# Designing a minibinder against carbon monoxide dehydrogenase subunit G

A phenylalanine on a surface loop marks this site on carbon monoxide dehydrogenase subunit G from Sulfolobaceae. Nearby lie another loop and a helix bearing isoleucines and an arginine. The binder is a 68-residue miniprotein that meets them with two helices. All structures and binding changes here are a computer model's predictions, not measurements.

Target sequence: MKFEGEVQVPISSQELWEYVTSPEKIASCFPGLKSLNKEGDEYKVVGSTGIGFIKGDYKASVKFVQIDKENKTVTLVAKGNGLNSNVDINALVTVIDNPTRLKYSADVKVSGILASIGARLMDSAVNKILNDLFECIKTKASNR

Starting binder: SEEARQRAIRQLRRFWRNATRNFRKELAAARADGGLGDPERRRKIRDLIEDFRFLARVMRPRFRKAAQ

Structure prediction before any mutation:
């Protein structure tokens, strides 16, 4: 499954870049976060979230594969386990100037029960998580 | 191992119970939501029911396999 988009964020591109490359700064914006720990070059996340009426705990790891400061582009991989499922994500994130925008592209591979849910439910859930994340980042920037 | 299989069965049962409980809550909330227009409420209810029926179809073979 592919998820792509672009969202305008009302902060400087440098500030957005710092958030994108520093999960610690935006940890409170992760879905239902319980803990975030850095272990080597990985970030370990524990939380609780839901996809419609399918709700429960999850564990995830996020690794930055490449950080290209010149082009303000990050390649990351994430692996999640929860909701009787496993999720593998490969994502490309780019910060763009004038106006400040975040462009993203993600390939999502799902196994287990979530692989079998309808596309409508999955699309709705992913878009809600992304919207909540971006609104949370905007709020953090406003409250500096 | 038999212990791993029993854990898997318990996890499937817990997952199904939780999903069913949450579905019932979301359905009741959608029916009671005075802020939605009638077409929007009907569409939301239809989508919830379709999604839950689809999950039930997915769960049946998983329960059968775990019982083997």
């Amino acid at each position: 499954m592919k998820f792509e988009g672009e969202v305008q964020v009302p902060i400087s591109s440098q500030e957005l870049w710092e958030y994108v490359t520093s999960p610690e700064k935006i940890a409170s914006c992760f879905p239902g976060l319980k803990s975030l720990n850095k272990e080597g070059d990985e970030y370990k996340v524990v939380g609780s979230t839901g996809i419609g009426f399918i709700k429960g705990d999850y564990k995830a790891s996020v690794k930055f594969v490449q950080i290209d400061k010149e082009n303000k582009t990050v390649t990351l991989v994430a692996k999640g386990n929860g909701l009787n499922s496993n999720v593998d994500i490969n994502a490309l994130v780019t910060v763009i100037d004038n106006p400040t925008r975040l462009k993203y592209s993600a390939d999502v591979k799902v196994s287990g029960i979530l692989a079998s849910i309808g596309a409508r439910l999955m699309d709705s859930a992913v878009n809600k998580i992304l919207n909540d994340l971006f609104e949370c980042i905007k709020t953090k920037a406003s409250n500096r | 191992s038999e212990e791993a299989r029993q854990r898997a069965i318990r996890q499937l049962r817990r997952f199904w119970r939780n999903a069913t409980r949450n579905f019932r809550k979301e359905l009741a909330a959608a029916r009671a939501d005075g802020g939605l227009g009638d077409p929007e409420r009907r569409r939301k209810i239809r989508d919830l029911i379709e999604d839950f029926r689809f999950l039930a179809r997915v769960m049946r073979p998983r329960f059968r396999k775990a019982a083997q």

Each mutant is compared with the parent sequence, meaning the best design so far. Swaps are always in the binder.

## 1. F54R

Swapping F54 on helix 2 for arginine outperforms the starting design in silico. The phenylalanine lay against target S116 and I117, whereas arginine keeps the I117 contact and hydrogen-bonds to its backbone. That bond may outweigh the nearby like charge of target R120. F54R is carried forward.

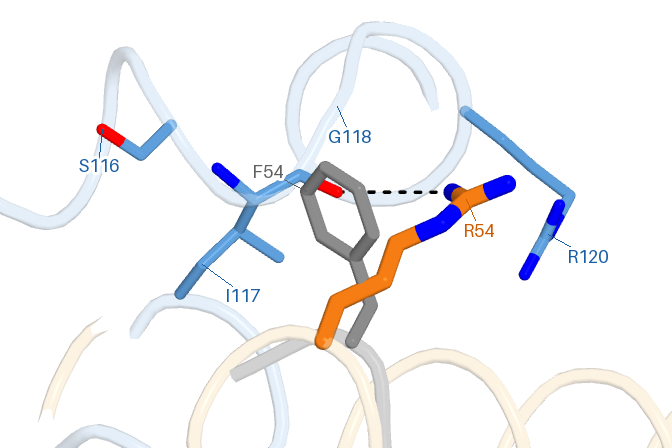
F54R beside target S116, I117, G118 and R120, with the old side chain gray, the new one orange and target residues blue. Here and below, any dashes link polar atoms that lie close in one sampled model; only those that persist from model to model count as bonds in the text.

## 2. N18S, E50Y

With N18S on helix 1 and E50Y on helix 2, the mutant is level with the parent sequence in silico. Both positions are peripheral before and after: 18 grazes target F53, and now K55 too, while 50 grazes target R120. Binder D51 gains contact with target L121, but neither swap is kept.

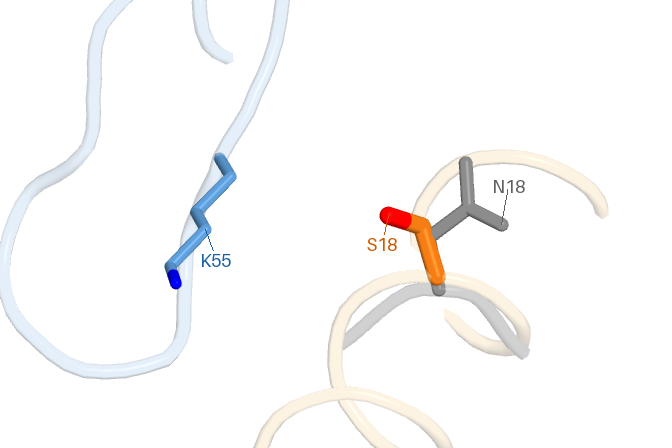
N18S near target K55.

## 3. F15L, D47Q, L48Y, R54W

Together, F15L on helix 1 and D47Q, L48Y and R54W on helix 2 underperform by a wide margin in silico. No reliable binding pose emerges. The swaps alter F15's fit against target I54, L83, N84 and I113, and remove both D47's salt bridge to target R120 and R54's hydrogen-bonding side chain. Their effects cannot be separated.

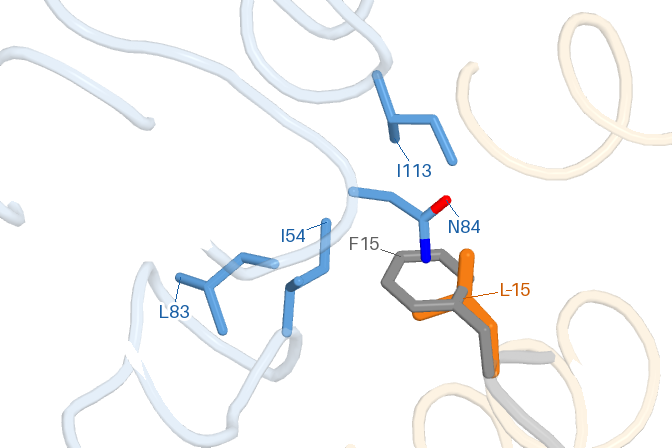
F15L, laid onto the parent's pose, with target I54, L83, N84 and I113.

## 4. F15M

On its own, F15M on helix 1 underperforms in silico. Methionine holds target L83 and I113 but loses I54 and N84, so the flexible chain seems to fill less of this patch than the ring did. Binder D51 gains target L121, while binder E26 leaves target F53 and R54 loses its backbone bond.

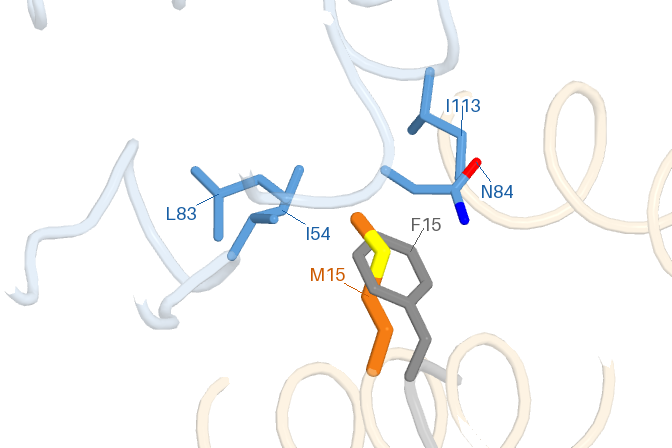
F15M with target I54, L83, N84 and I113.

## 5. A19I, N22E, R54V, R62W

The mutant combining A19I and N22E on helix 1 with R54V and R62W on helix 2 severely underperforms in silico. The model cannot place it with confidence. In the parent, A19 skims target F53, R62 rests on target I113, and N22 and R54 bond to the backbones of target F53 and I117. Losing those bonds is one plausible cause.

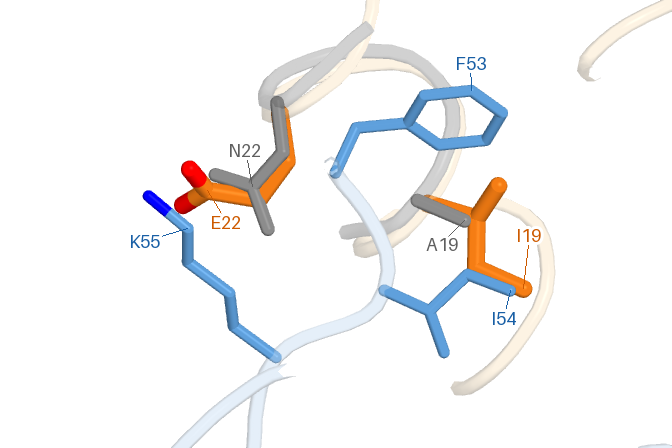
N22E and A19I by target F53, I54 and K55.

## 6. Q11R

Q11R, on helix 1, makes no real difference in silico. Neither side chain touches the target consistently, which may explain the tolerance. Binder D51 picks up target L121 and R54 drops its backbone bond, and the parent sequence stays.

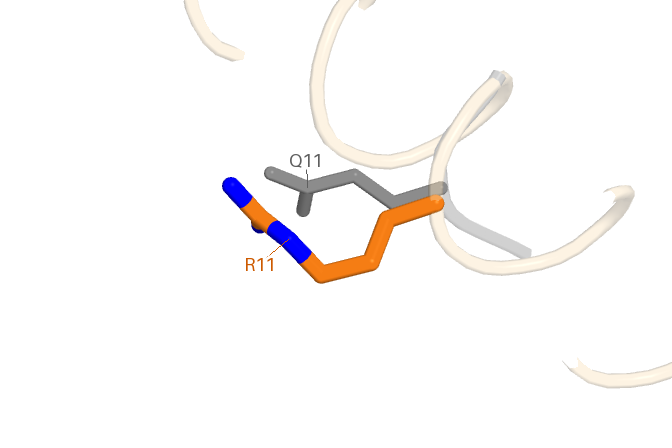
Q11R, with no target residue close enough to draw.

## 7. L48W

Tryptophan in place of L48 on helix 2 underperforms the parent sequence in silico. Leucine only brushed target F53, whereas tryptophan presses against G52 and F53, and binder E26 loses its own F53 contact. The large ring may crowd a residue that is already well surrounded.

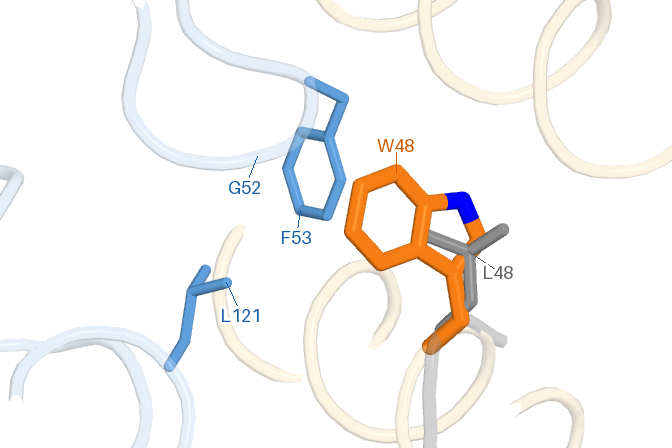
L48W with target G52, F53 and L121.

## 8. F15H

The single helix 1 swap F15H underperforms drastically in silico. No dependable pose remains. Histidine keeps a ring but makes it smaller and polar, probably a poor match for target I54, L83 and I113, which phenylalanine covered.

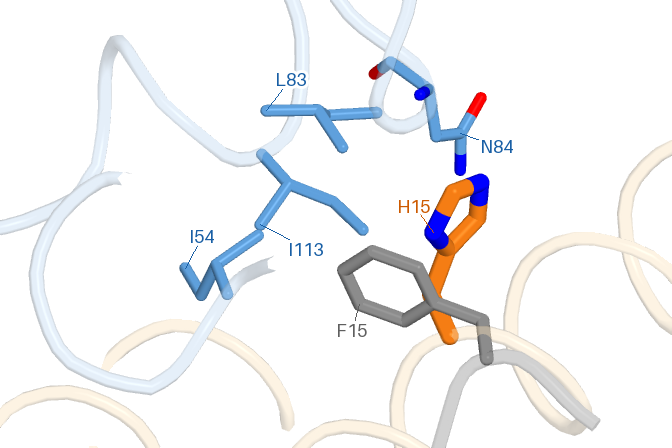
F15H with target I54, L83, N84 and I113.

## 9. F23Y, E26D, D47L, R62E

Combining F23Y and E26D on helix 1 with D47L and R62E on helix 2 outperforms the parent sequence in silico. Y23 still lies against target F53, and E62 against target I113. The shorter D26 keeps the salt bridge to target K55 but leaves F53, while L47 trades a salt bridge to target R120 for a glancing touch. These contacts do not explain the gain, and all four swaps go forward together.

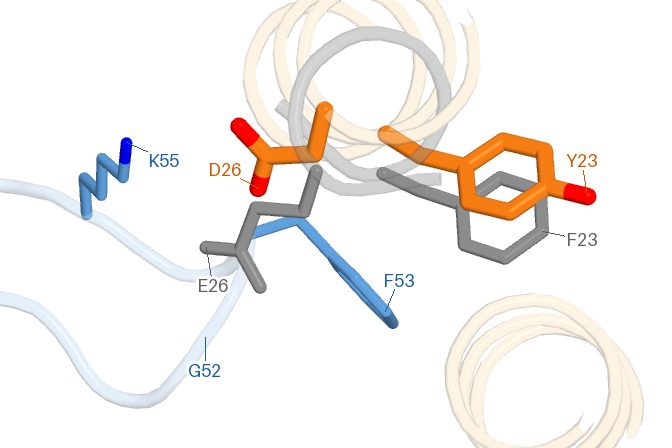
E26D and F23Y near target G52, F53 and K55.

## 10. Q11R, L55Y

Paired, Q11R on helix 1 and L55Y on helix 2 underperform in silico. Position 11 loses a faint contact with target N84. Tyrosine meets target F53 and I54 just as leucine did, and binder L48 settles against F53. The contacts give no clear reason for the decline.

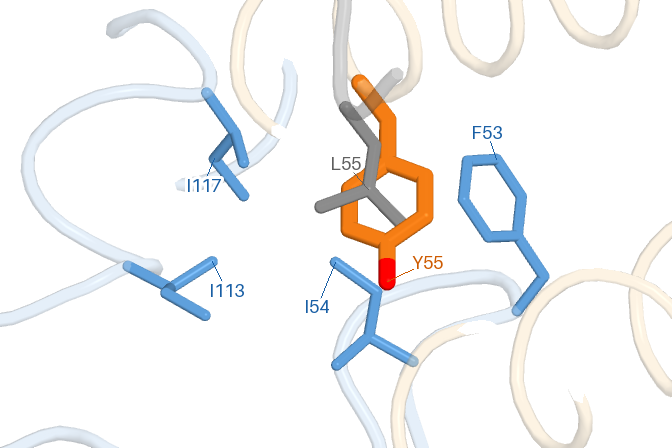
L55Y with target F53, I54, I113 and I117.

## 11. F15Y

With F15Y on helix 1, the design underperforms heavily in silico. The model finds no trustworthy pose. The only addition is a hydroxyl, which may lack room or a hydrogen-bond partner where phenylalanine sat among target I54, L83, N84 and I113.

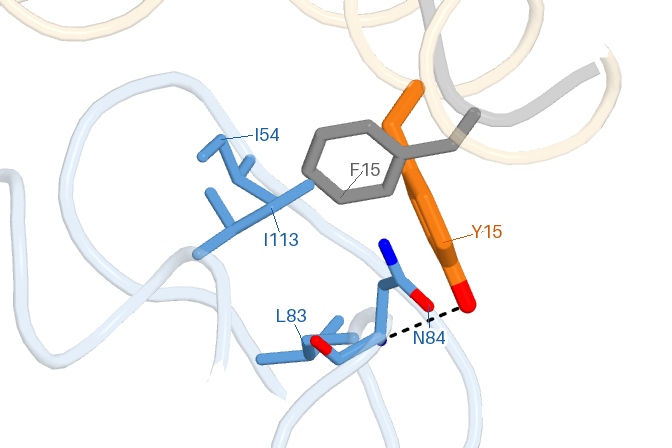
F15Y with target I54, L83, N84 and I113.

## 12. F15A, N18Y, D51E, L55I

F15A and N18Y on helix 1, plus D51E and L55I on helix 2, greatly underperform in silico. The pose becomes uncertain. Alanine removes F15's ring, tyrosine enlarges a peripheral position, and the other swaps reshape side chains touching target F53, including the salt-bridge partner of target R120. Any of these could contribute.

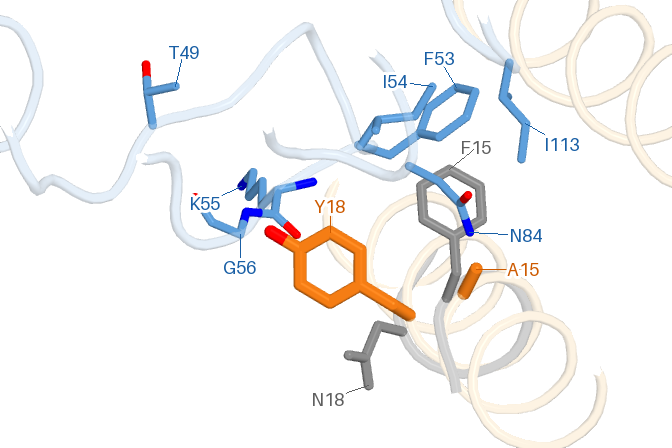
F15A and N18Y, laid onto the parent's pose, near target F53, I54, K55, N84 and I113.

## 13. F15M

Tried on the current parent sequence, F15M underperforms in silico. This time the helix 1 methionine keeps target N84 and I113 and gives up I54 and L83. As in mutant 4, it covers only part of phenylalanine's patch.

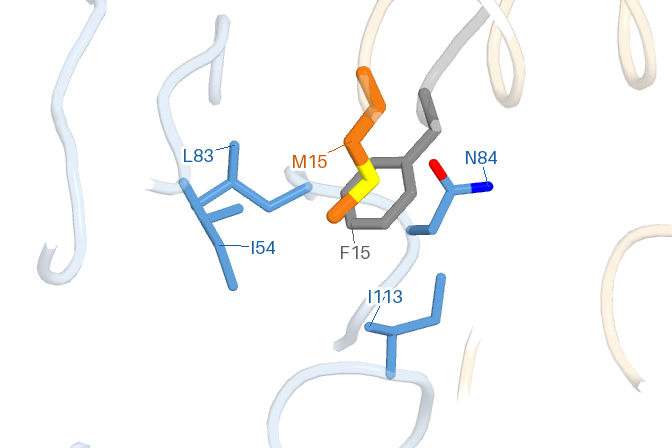
F15M among target I54, L83, N84 and I113.

## 14. A8S, Y23F, D26E, L47D

A8S, Y23F and D26E on helix 1, with L47D on helix 2, give a mutant that underperforms in silico. Position 8 has no lasting target contact either way, and 23 stays on target F53. E26 regains F53, and D47 restores its salt bridge to target R120, so added contacts do not guarantee a gain. Since three swaps undo part of mutant 9, its benefit may lie among those positions, though A8S clouds the comparison.

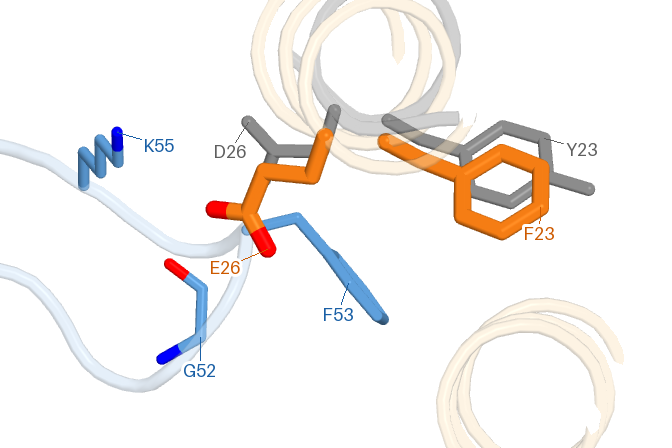
D26E and Y23F near target G52, F53 and K55.

## 15. L55F

Phenylalanine for L55 on helix 2 outperforms the parent sequence in silico. It retains target F53 and I54 and also reaches I113, apparently joining the loop and helix into one hydrophobic contact surface. Elsewhere, binder L48 gains target F53, V58 gains target I113, and N18 bonds to the backbone of target K55. L55F is kept.

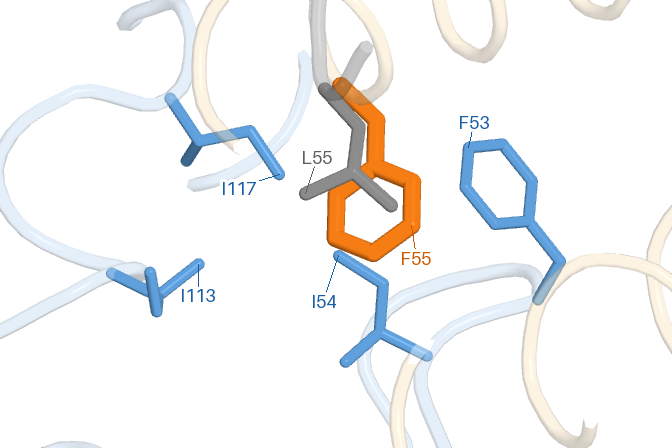
L55F with target F53, I54, I113 and I117.

## 16. N22P, R54E, F55T, M59L

The mutant with N22P on helix 1 and R54E, F55T and M59L on helix 2 underperforms sharply in silico. It has no credible pose. Proline can disrupt a helix and cannot supply N22's bond to the target F53 backbone. The other swaps reverse a charge beside target I117, remove the ring against F53 and I54, and shorten a side chain touching I113. No single cause stands out.

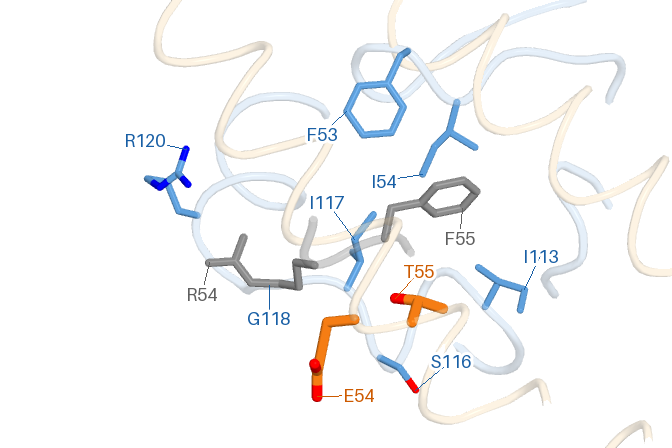
F55T and R54E, laid onto the parent's pose, near target F53, I54, I113, I117 and R120.

## 17. F15M, F55Y

F15M on helix 1 and F55Y on helix 2 together outperform the parent sequence in silico. M15 keeps target L83 and N84 but loses I54 and I113, while Y55 keeps target F53 and I54 but loses I113. Binder Q11 gains a hydrogen bond to target N84, and N18 loses its backbone bond.

Both residues appeared separately in mutants that underperformed. Because positions 15 and 55 share target partners, a slimmer chain at one may make room for a larger ring at the other. Both swaps are carried forward.

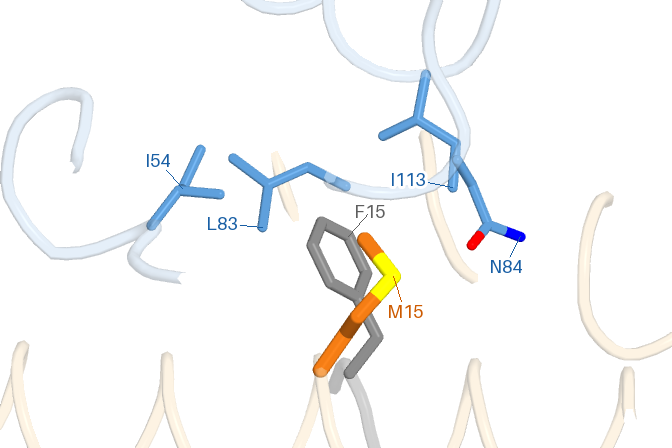
F15M beside target I54, L83, N84 and I113.

## 18. N22I, D51Y, R54A, Y55I

N22I on helix 1, together with D51Y, R54A and Y55I on helix 2, underperforms by a long way in silico. No convincing pose is found. The swaps remove side chains that bond to the backbones of target F53, S116 and I117, the salt bridge to target R120, and the ring against F53 and I54. The losses may compound.

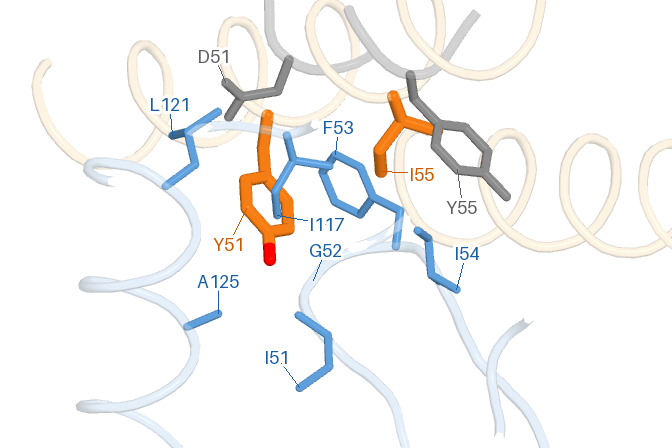
D51Y and Y55I near target F53, I54, I117 and L121.

## The resulting design

Mutant 17 is the overall best, carrying F15M, F23Y, E26D, D47L, F54R, L55Y and R62E. It far outperforms the starting design in silico, and its interface is predicted with confidence.

Final binder: SEEARQRAIRQLRRMWRNATRNYRKDLAAARADGGLGDPERRRKIRLLIEDFRRYARVMRPEFRKAAQ

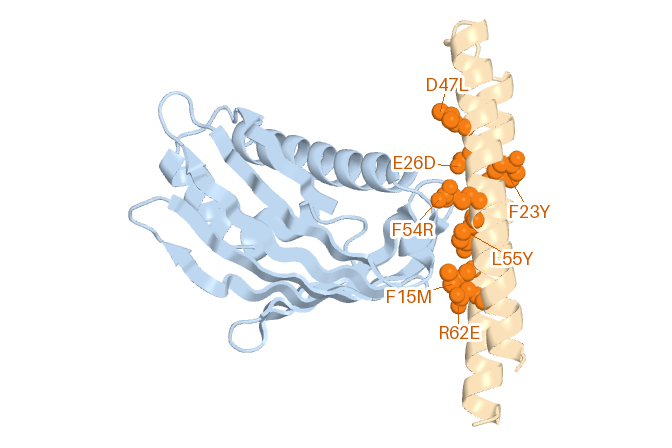
The final complex, with the target pale blue, the binder pale orange and side chains that differ from the start as orange spheres.

## What this target wants

The predictions favor surrounding target F53 with binder N22, Y23, L48, D51, F52 and an aromatic ring at 55. Binder V58, M59 and E62 cover target I113. Position 15 prefers a nonpolar side chain facing target L83 and N84: phenylalanine when 55 is leucine, or methionine paired with tyrosine at 55.

Among polar contacts, the predictions favor arginine at 54, reaching the backbone of target S116 and I117. The best design also has N22 bonded to the target F53 backbone, Q11 to target N84 and D51 salt-bridged to target R120, though no single swap establishes their value. A second salt bridge to R120, from position 47, appears dispensable.

The modelled outcomes argue against histidine or tyrosine at 15, tryptophan at 48, and replacing several central contacts at once. Positions 15 and 55 are best chosen as a pair.